# Shaping a minibinder against an ATPase domain from Natranaerobiales

A tryptophan near the start of the chain marks one end of this site, which spans a helix and neighboring strands of the ATP-binding region ATPase domain protein from Natranaerobiales. The binder is a 73-residue minibinder. All structures and binding effects here are model predictions, and experiments might show something different.

Target sequence: MTARWKRIKGLMDELITNSFKAGATVLESKIMDEDDKHIVYVKDNGKGMSEEKLEQAKKLLDQPRRDELEEYYGELAGRTAKNSGLSIVGMMVDEFEIKSEKGQGTEIKLIIYKED

Starting binder: SLKEEYEKANKELNDFQAELQKKYPSIKILVVGGMPPEILEYFKNNGVSDEEYKRLTELNAKVEKLFEELMSQ

Structure prediction before any mutation:
């Protein structure tokens, strides 16, 4: 199993777990494998986020990438506190998009560029 | 193809989850794609039999294995 796969699996698990704990009843997840990047996509039908909660989630996700966590992400994801999970996800990805409205659910897209 | 096997395994997992939702009214979640342990425990805690739980975990493990193989290409 490559280190990249471990990171992608950990990211998917974290997103799914967060949606489940937020009360979602339908969760859709997939990985898209493009020539220069992986895209992790998660969509749920949960309650969504208020504008304030959405801005907080964006701030948690907006982290500089920290390659030193990549090898251990799966183990860390299983042991981290709930509210810190998004910041760890943010440190593992290059770009993110998040859309959420109260009553409409949440969509999260994470972009991980393939290097060298 | 490995992608077709992955999609087929996902469908089997999703169909079984839908079956469990019909049988157990307390189960209100459907996860498309692999399930983390918290969601597997949710099914167990909401009344699925030992045999149903075993099948759910086997279907989920198949999806996760095929995903790993697909991502390793």
């Amino acid at each position: 199993m490559t280190a990249r796969w471990k990171r992608i699996k950990g990211l998917m698990d974290e997103l799914i777990t967060n949606s489940f704990k937020a009360g979602a009843t339908v969760l859709e997840s997939k990985i898209m494998d493009e020539d220069d990047k992986h895209i992790v996509y998660v969509k749920d039908n949960g309650k969504g986020m208020s504008e304030e909660k959405l801005e907080q989630a964006k701030k948690l996700l907006d982290q500089p990438r920290r390659d030193e966590l990549e090898e251990y992400y799966g183990e860390l994801a299983g042991r981290t506190a709930k509210n810190s999970g998004l910041s760890i996800v943010g440190m593992m990805v290059d770009e993110f998009e998040i859309k959420s409205e109260k009553g409409q659910g949440t969509e999260i897209k994470l972009i991980i560029y393939k290097e060298d | 193809s490995l992608k077709e096997e992955y999609e087929k395994a996902n469908k089997e997992l999703n169909d079984f989850q839908a079956e469990l939702q019909k049988k157990y009214p307390s189960i209100k979640i459907l996860v498309v794609g692999g399930m983390p342990p918290e969601i597997l425990e949710y099914f167990k805690n909401n009344g699925v039999s030992d045999e149903e739980y075993k099948r759910l975990t086997e279907l989920n493990a198949k999806v996760e294995k095929l995903f790993e193989e697909l991502m390793s290409q």

Each round makes substitutions in the current lead, the best design so far, and is compared with it.

## Round 1: position 39

Changing isoleucine 39 to glutamine is predicted to weaken binding. Ile39, in the binder's second helix, rests against target Ile16 and Phe20, whereas the variant has no reliable pose. A polar amide probably suits this greasy patch poorly.

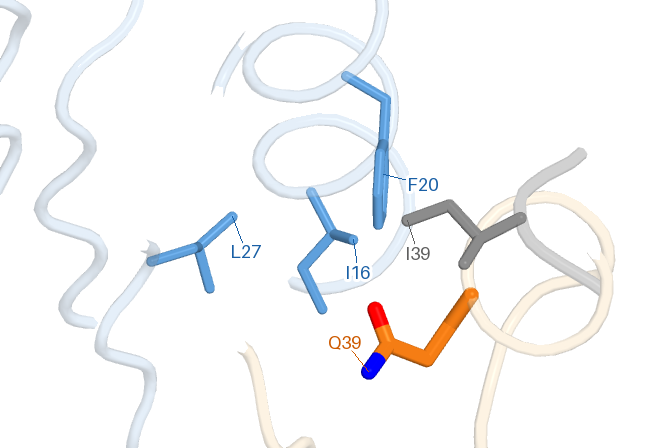
Isoleucine 39 (gray) to glutamine (orange), with target Ile16, Phe20 and Leu27 in blue. The close-ups each come from a single predicted structure, whose polar contacts are dashed; some don't hold up in repeat predictions, and the text doesn't count them.

## Round 2: position 36

Proline 36 to glutamate gives a predicted loss. The loop proline lies on target Asp13 and Ile16, and without it the binder's placement becomes uncertain. Glutamate may both loosen the loop and repel Asp13.

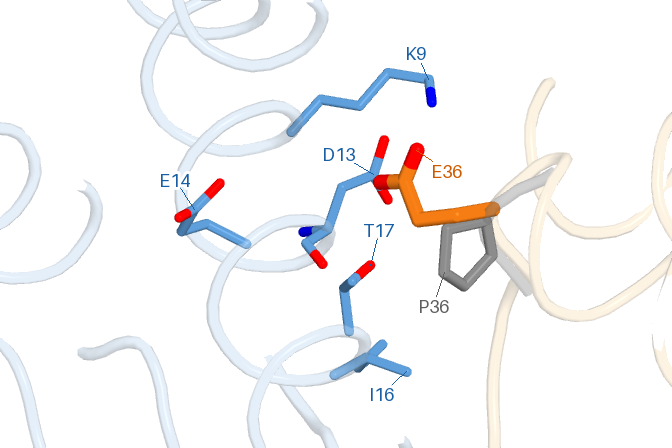
Proline 36 to glutamate, overlaid on the earlier pose near target Asp13 and Ile16.

## Round 3: positions 29, 30 and 71

Together, isoleucine 29 to tyrosine, leucine 30 to valine and methionine 71 to isoleucine are expected to hurt. In the lead, binder Ile29 touches target Phe20, Thr25 and Leu27, Leu30 pairs its backbone with Thr25 and Leu27, and Met71 meets Trp5, Ile31 and His38. No dependable pose emerges, and the blame cannot be assigned to one substitution.

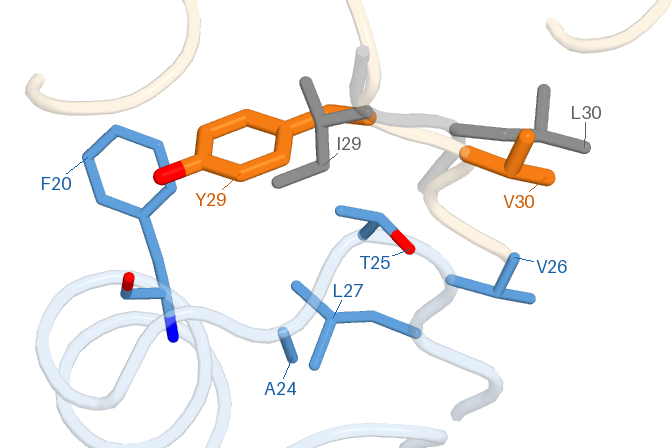
Isoleucine 29 to tyrosine and leucine 30 to valine, overlaid on the earlier pose near target Phe20, Thr25 and Leu27.

## Round 4: positions 28, 30 and 39

A variant combining lysine 28 to glutamate, leucine 30 to methionine and isoleucine 39 to leucine is predicted to bind more weakly. Binder Lys28 only grazes target Thr25, while the other positions serve the strand pairing and the Phe20 patch. The variant settles into no clear pose, so the cause stays open.

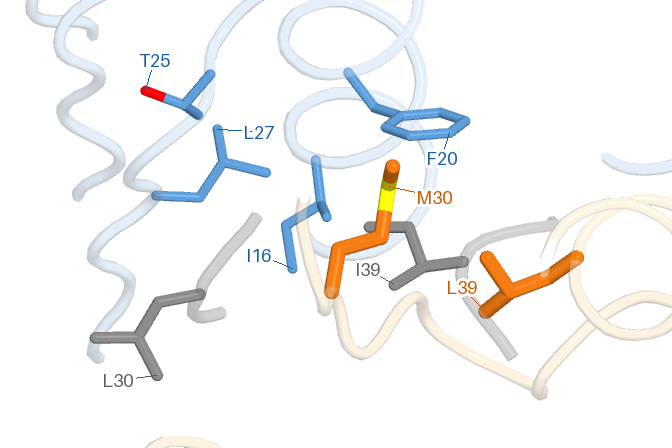
Leucine 30 to methionine and isoleucine 39 to leucine, overlaid on the earlier pose near target Ile16, Phe20, Thr25 and Leu27.

## Round 5: position 71

Methionine 71 to arginine is computed to be unfavorable. The methionine, in the binder's third helix, nestles among target Trp5, Ile31 and His38. Arginine leaves the pose unresolved, plausibly because a charge is costly in these largely nonpolar surroundings.

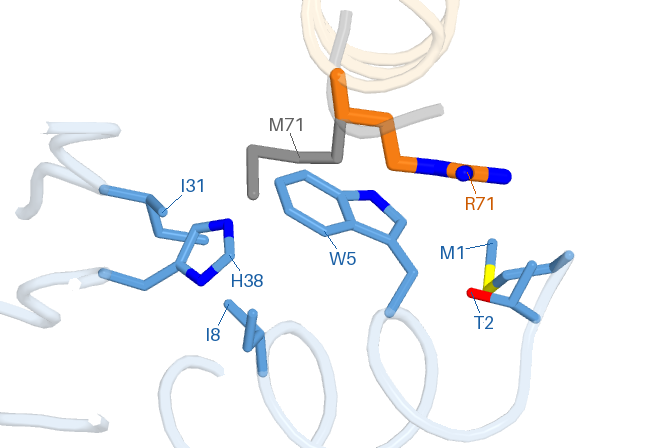
Methionine 71 to arginine, near target Trp5, Ile31 and His38.

## Round 6: position 64

Glutamate 64 to tyrosine brings a large predicted gain, and the variant becomes the current lead. The glutamate, in the third helix, forms a salt bridge with target Lys9. Tyrosine keeps contact with Lys9 and hydrogen bonds to Asp13, so a ring against the lysine plus a hydroxyl for the aspartate seems worth more than the ion pair.

Elsewhere, binder Tyr6 gains packing and a hydrogen bond at target Ile31, and binder Glu38 reaches Lys21, while contacts such as binder Phe67 with Ile8 disappear.

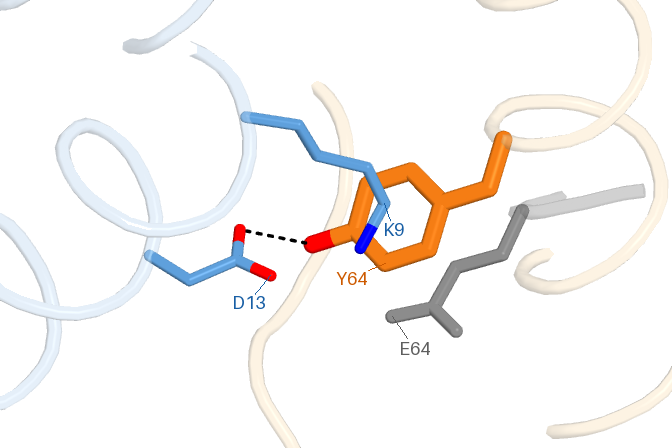
Glutamate 64 to tyrosine, beside target Lys9 and Asp13.

## Round 7: position 29

Isoleucine 29 to valine is predicted to be harmless but no improvement, so the lead stands. Either side chain in this loop touches target Phe20 and Thr25, suggesting that the extra carbon adds little.

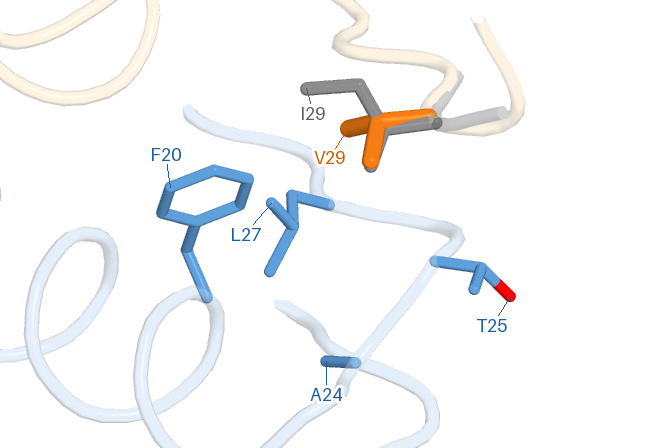
Isoleucine 29 to valine, near target Phe20 and Thr25.

## Round 8: position 32

With valine 32 changed to aspartate, the binder is predicted to bind far more weakly. Val32 pairs its backbone with target Leu27 and Ser29 and leans on Glu28, but the variant cannot be placed with confidence. Aspartate is a poor strand former and would sit near Glu28's negative charge, which may matter in this background.

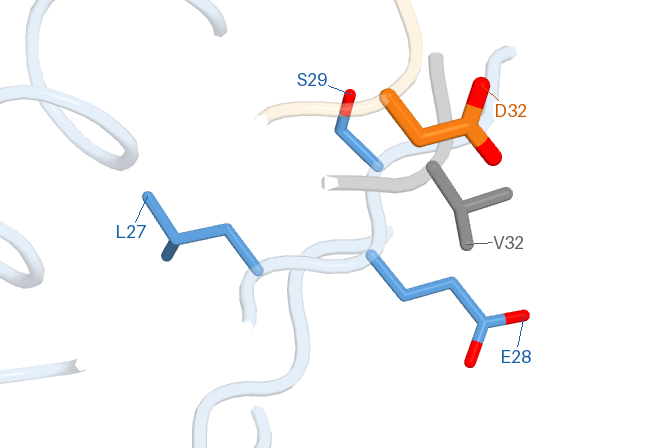
Valine 32 to aspartate, by target Leu27, Glu28 and Ser29.

## Round 9: positions 30, 32 and 67

Leucine 30 to isoleucine, valine 32 to aspartate and phenylalanine 67 to methionine are jointly predicted to be helpful, and all enter the lead. Binder Ile30 and Asp32 preserve the strand pairing, although Ile30 loses touch with target Val26 and Asp32 lies close to the like-charged Glu28. In the third helix, Met67 keeps the phenylalanine's contacts with target Met12 and Ile31 and trades Lys9 for Trp5. Binder Tyr64 also reaches Trp5, and Met71 gains Arg4 and Ile8, while Tyr6 leaves Ile31.

The aspartate's penalty from round 8 evidently depends on context. Flexible methionine may let the helix settle, or isoleucine may steady the strand, but neither is tested alone.

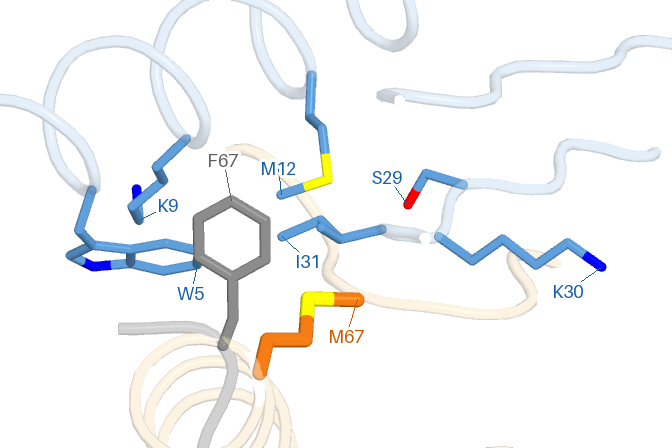
Phenylalanine 67 to methionine, among target Trp5, Lys9, Met12 and Ile31.

## Round 10: position 39

Isoleucine 39 to tryptophan is expected to hurt badly. The isoleucine's contact with target Phe20 gives way to an uncertain pose. Since both glutamine and tryptophan fare poorly here, the spot seems to need a side chain that is compact as well as nonpolar.

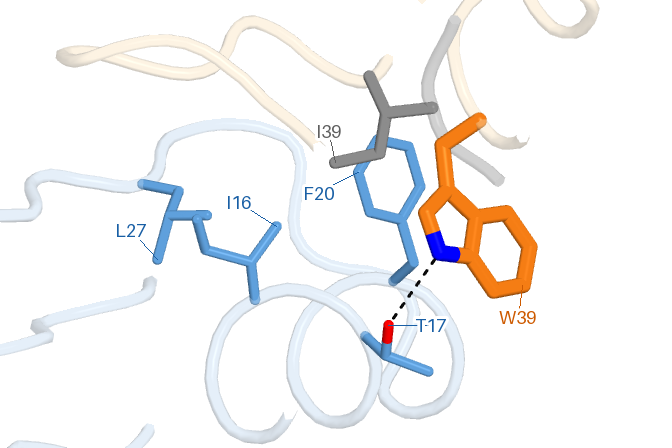
Isoleucine 39 to tryptophan, near target Ile16 and Phe20.

## Round 11: position 38

A large predicted loss follows from glutamate 38 to tryptophan. From the second helix, the glutamate lies along target Thr17, Phe20 and Lys21, forming a salt bridge with the lysine. Tryptophan removes that charge and adds bulk, and no trustworthy pose remains.

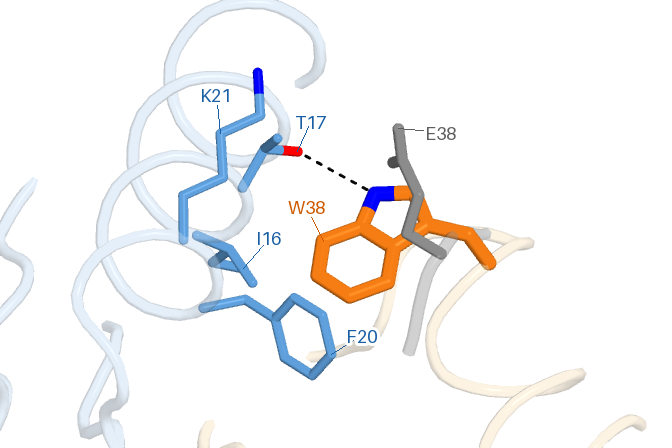
Glutamate 38 to tryptophan, near target Thr17, Phe20 and Lys21.

## Round 12: position 29

Isoleucine 29 to valine, made in the newer lead, is computed to be favorable and is carried forward. Valine again touches target Phe20 and Thr25, so local contacts do not explain the difference from round 7. Farther off, binder Tyr6 returns to target Ile31 and Asp32 forms a salt bridge with Lys30, while Glu38 loses its bridge to Lys21 and Met71 leaves Arg4 and Ile8. The benefit may come from a small overall reseating.

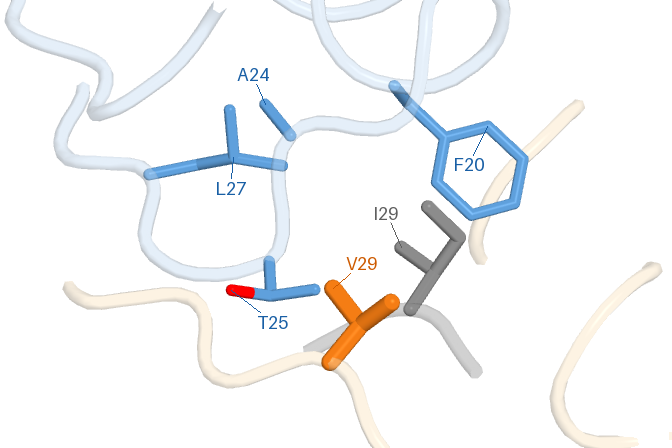
Isoleucine 29 to valine, beside target Phe20, Thr25 and Leu27.

## Round 13: position 38

Glutamate 38 to asparagine is predicted to be very harmful. Asparagine keeps the hydrogen bond to target Thr17 and adds contact with Ile16 and Phe20, but the pose shifts, taking binder Val29 off Phe20 and Tyr6 off Ile31. Glutamate's reach or charge may help hold the binder in position.

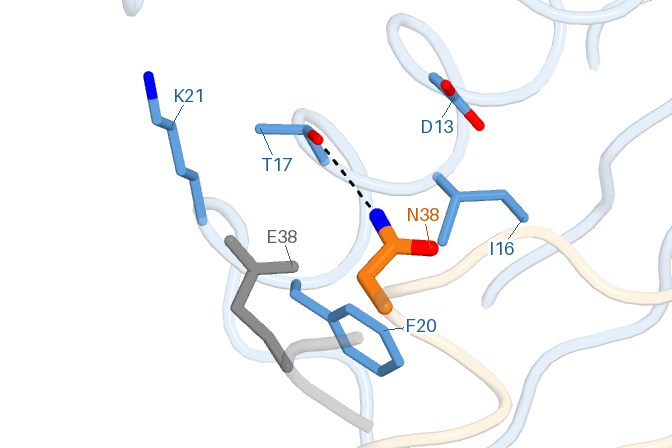
Glutamate 38 to asparagine, near target Ile16, Thr17 and Phe20.

## Round 14: position 28

Lysine 28 to tyrosine leaves predicted binding about the same and is not kept. The ring rests on target Thr25, which the lysine only brushes, but binder Gly34 loses a backbone hydrogen bond with Ser29. These effects may cancel.

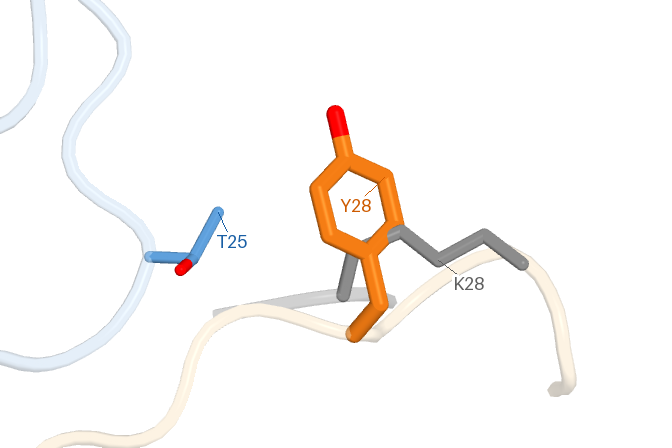
Lysine 28 to tyrosine, next to target Thr25.

## Round 15: position 72

Serine 72 to lysine is computed to be neutral, and the lead is unchanged. At the end of the third helix, serine has no lasting target contact and lysine just skims Thr2. The position is probably too peripheral to matter much.

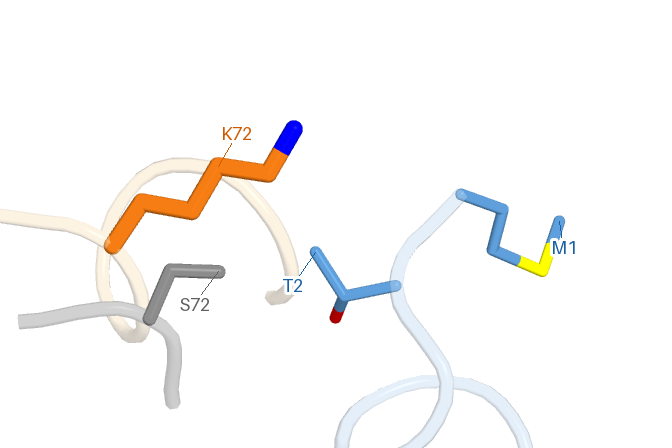
Serine 72 to lysine, near target Met1 and Thr2.

## Round 16: positions 28, 29 and 38

Combining lysine 28 to threonine, valine 29 to tyrosine and glutamate 38 to histidine yields a large predicted loss. Binder Thr28 hydrogen bonds to target Thr25's backbone, and Tyr29 spreads over Phe20 and Ala24 through Leu27. However, binder His38 lacks the hydrogen bond to Thr17, Val31 leaves Leu27, and Tyr6 leaves Ile31. The result fits the sensitivity of position 38, though no substitution is isolated.

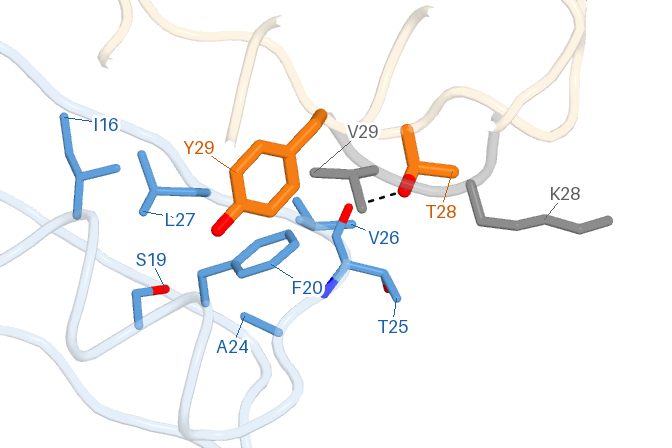
Valine 29 to tyrosine and lysine 28 to threonine, near target Phe20, Thr25 and Leu27.

## Round 17: position 68

Glutamate 68 to tyrosine makes little predicted difference and is not adopted. In the third helix, glutamate touches target Met1 and Trp5, and tyrosine retains only Trp5. Contacts elsewhere are both gained and lost, and the added ring appears to offer no net advantage.

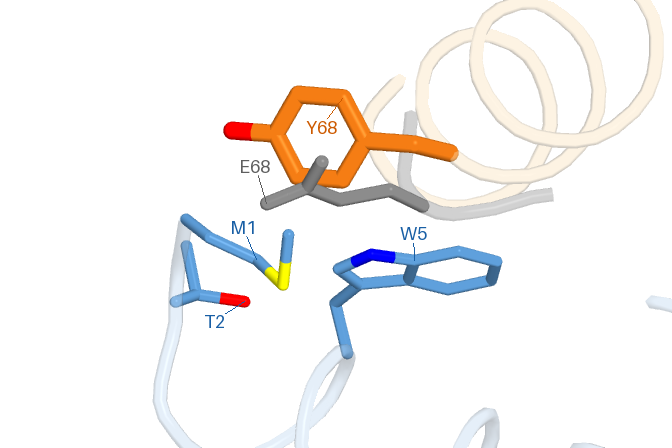
Glutamate 68 to tyrosine, near target Met1 and Trp5.

## The resulting design

The best design is the lead from round 12, predicted to bind far more tightly than the start, with a confidently modelled interface. It carries Val29, Ile30, Asp32, Tyr64 and Met67.

Final binder: SLKEEYEKANKELNDFQAELQKKYPSIKVIVDGGMPPEILEYFKNNGVSDEEYKRLTELNAKVYKLMEELMSQ

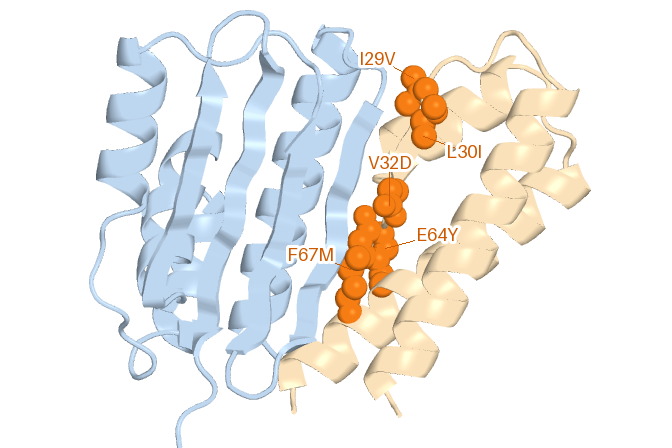
The final complex, with the target pale blue, the binder pale orange and the substituted side chains as orange spheres.

## What this target wants

The predictions favor a binder strand, at positions 30 to 32, that pairs with the backbone of target Thr25, Leu27 and Ser29. Around target Phe20 they favor compact nonpolar residues at binder positions 29 and 39, alongside Tyr42, with Pro36 against Ile16 and Glu38 hydrogen bonding to Thr17.

At the other end, tyrosine at binder position 64 gives the clearest predicted gain, lying on target Lys9 and bonding to Asp13. Methionines at binder positions 67 and 71 cover target Trp5 and Ile31. Positions 28, 68 and 72 tolerate the single substitutions tried without benefit.

The predictions argue against glutamate at binder position 36, arginine at 71, polar or bulky residues at 39, and replacing Glu38. Aspartate at 32 is unfavorable when introduced alone and is accepted only alongside Ile30 and Met67.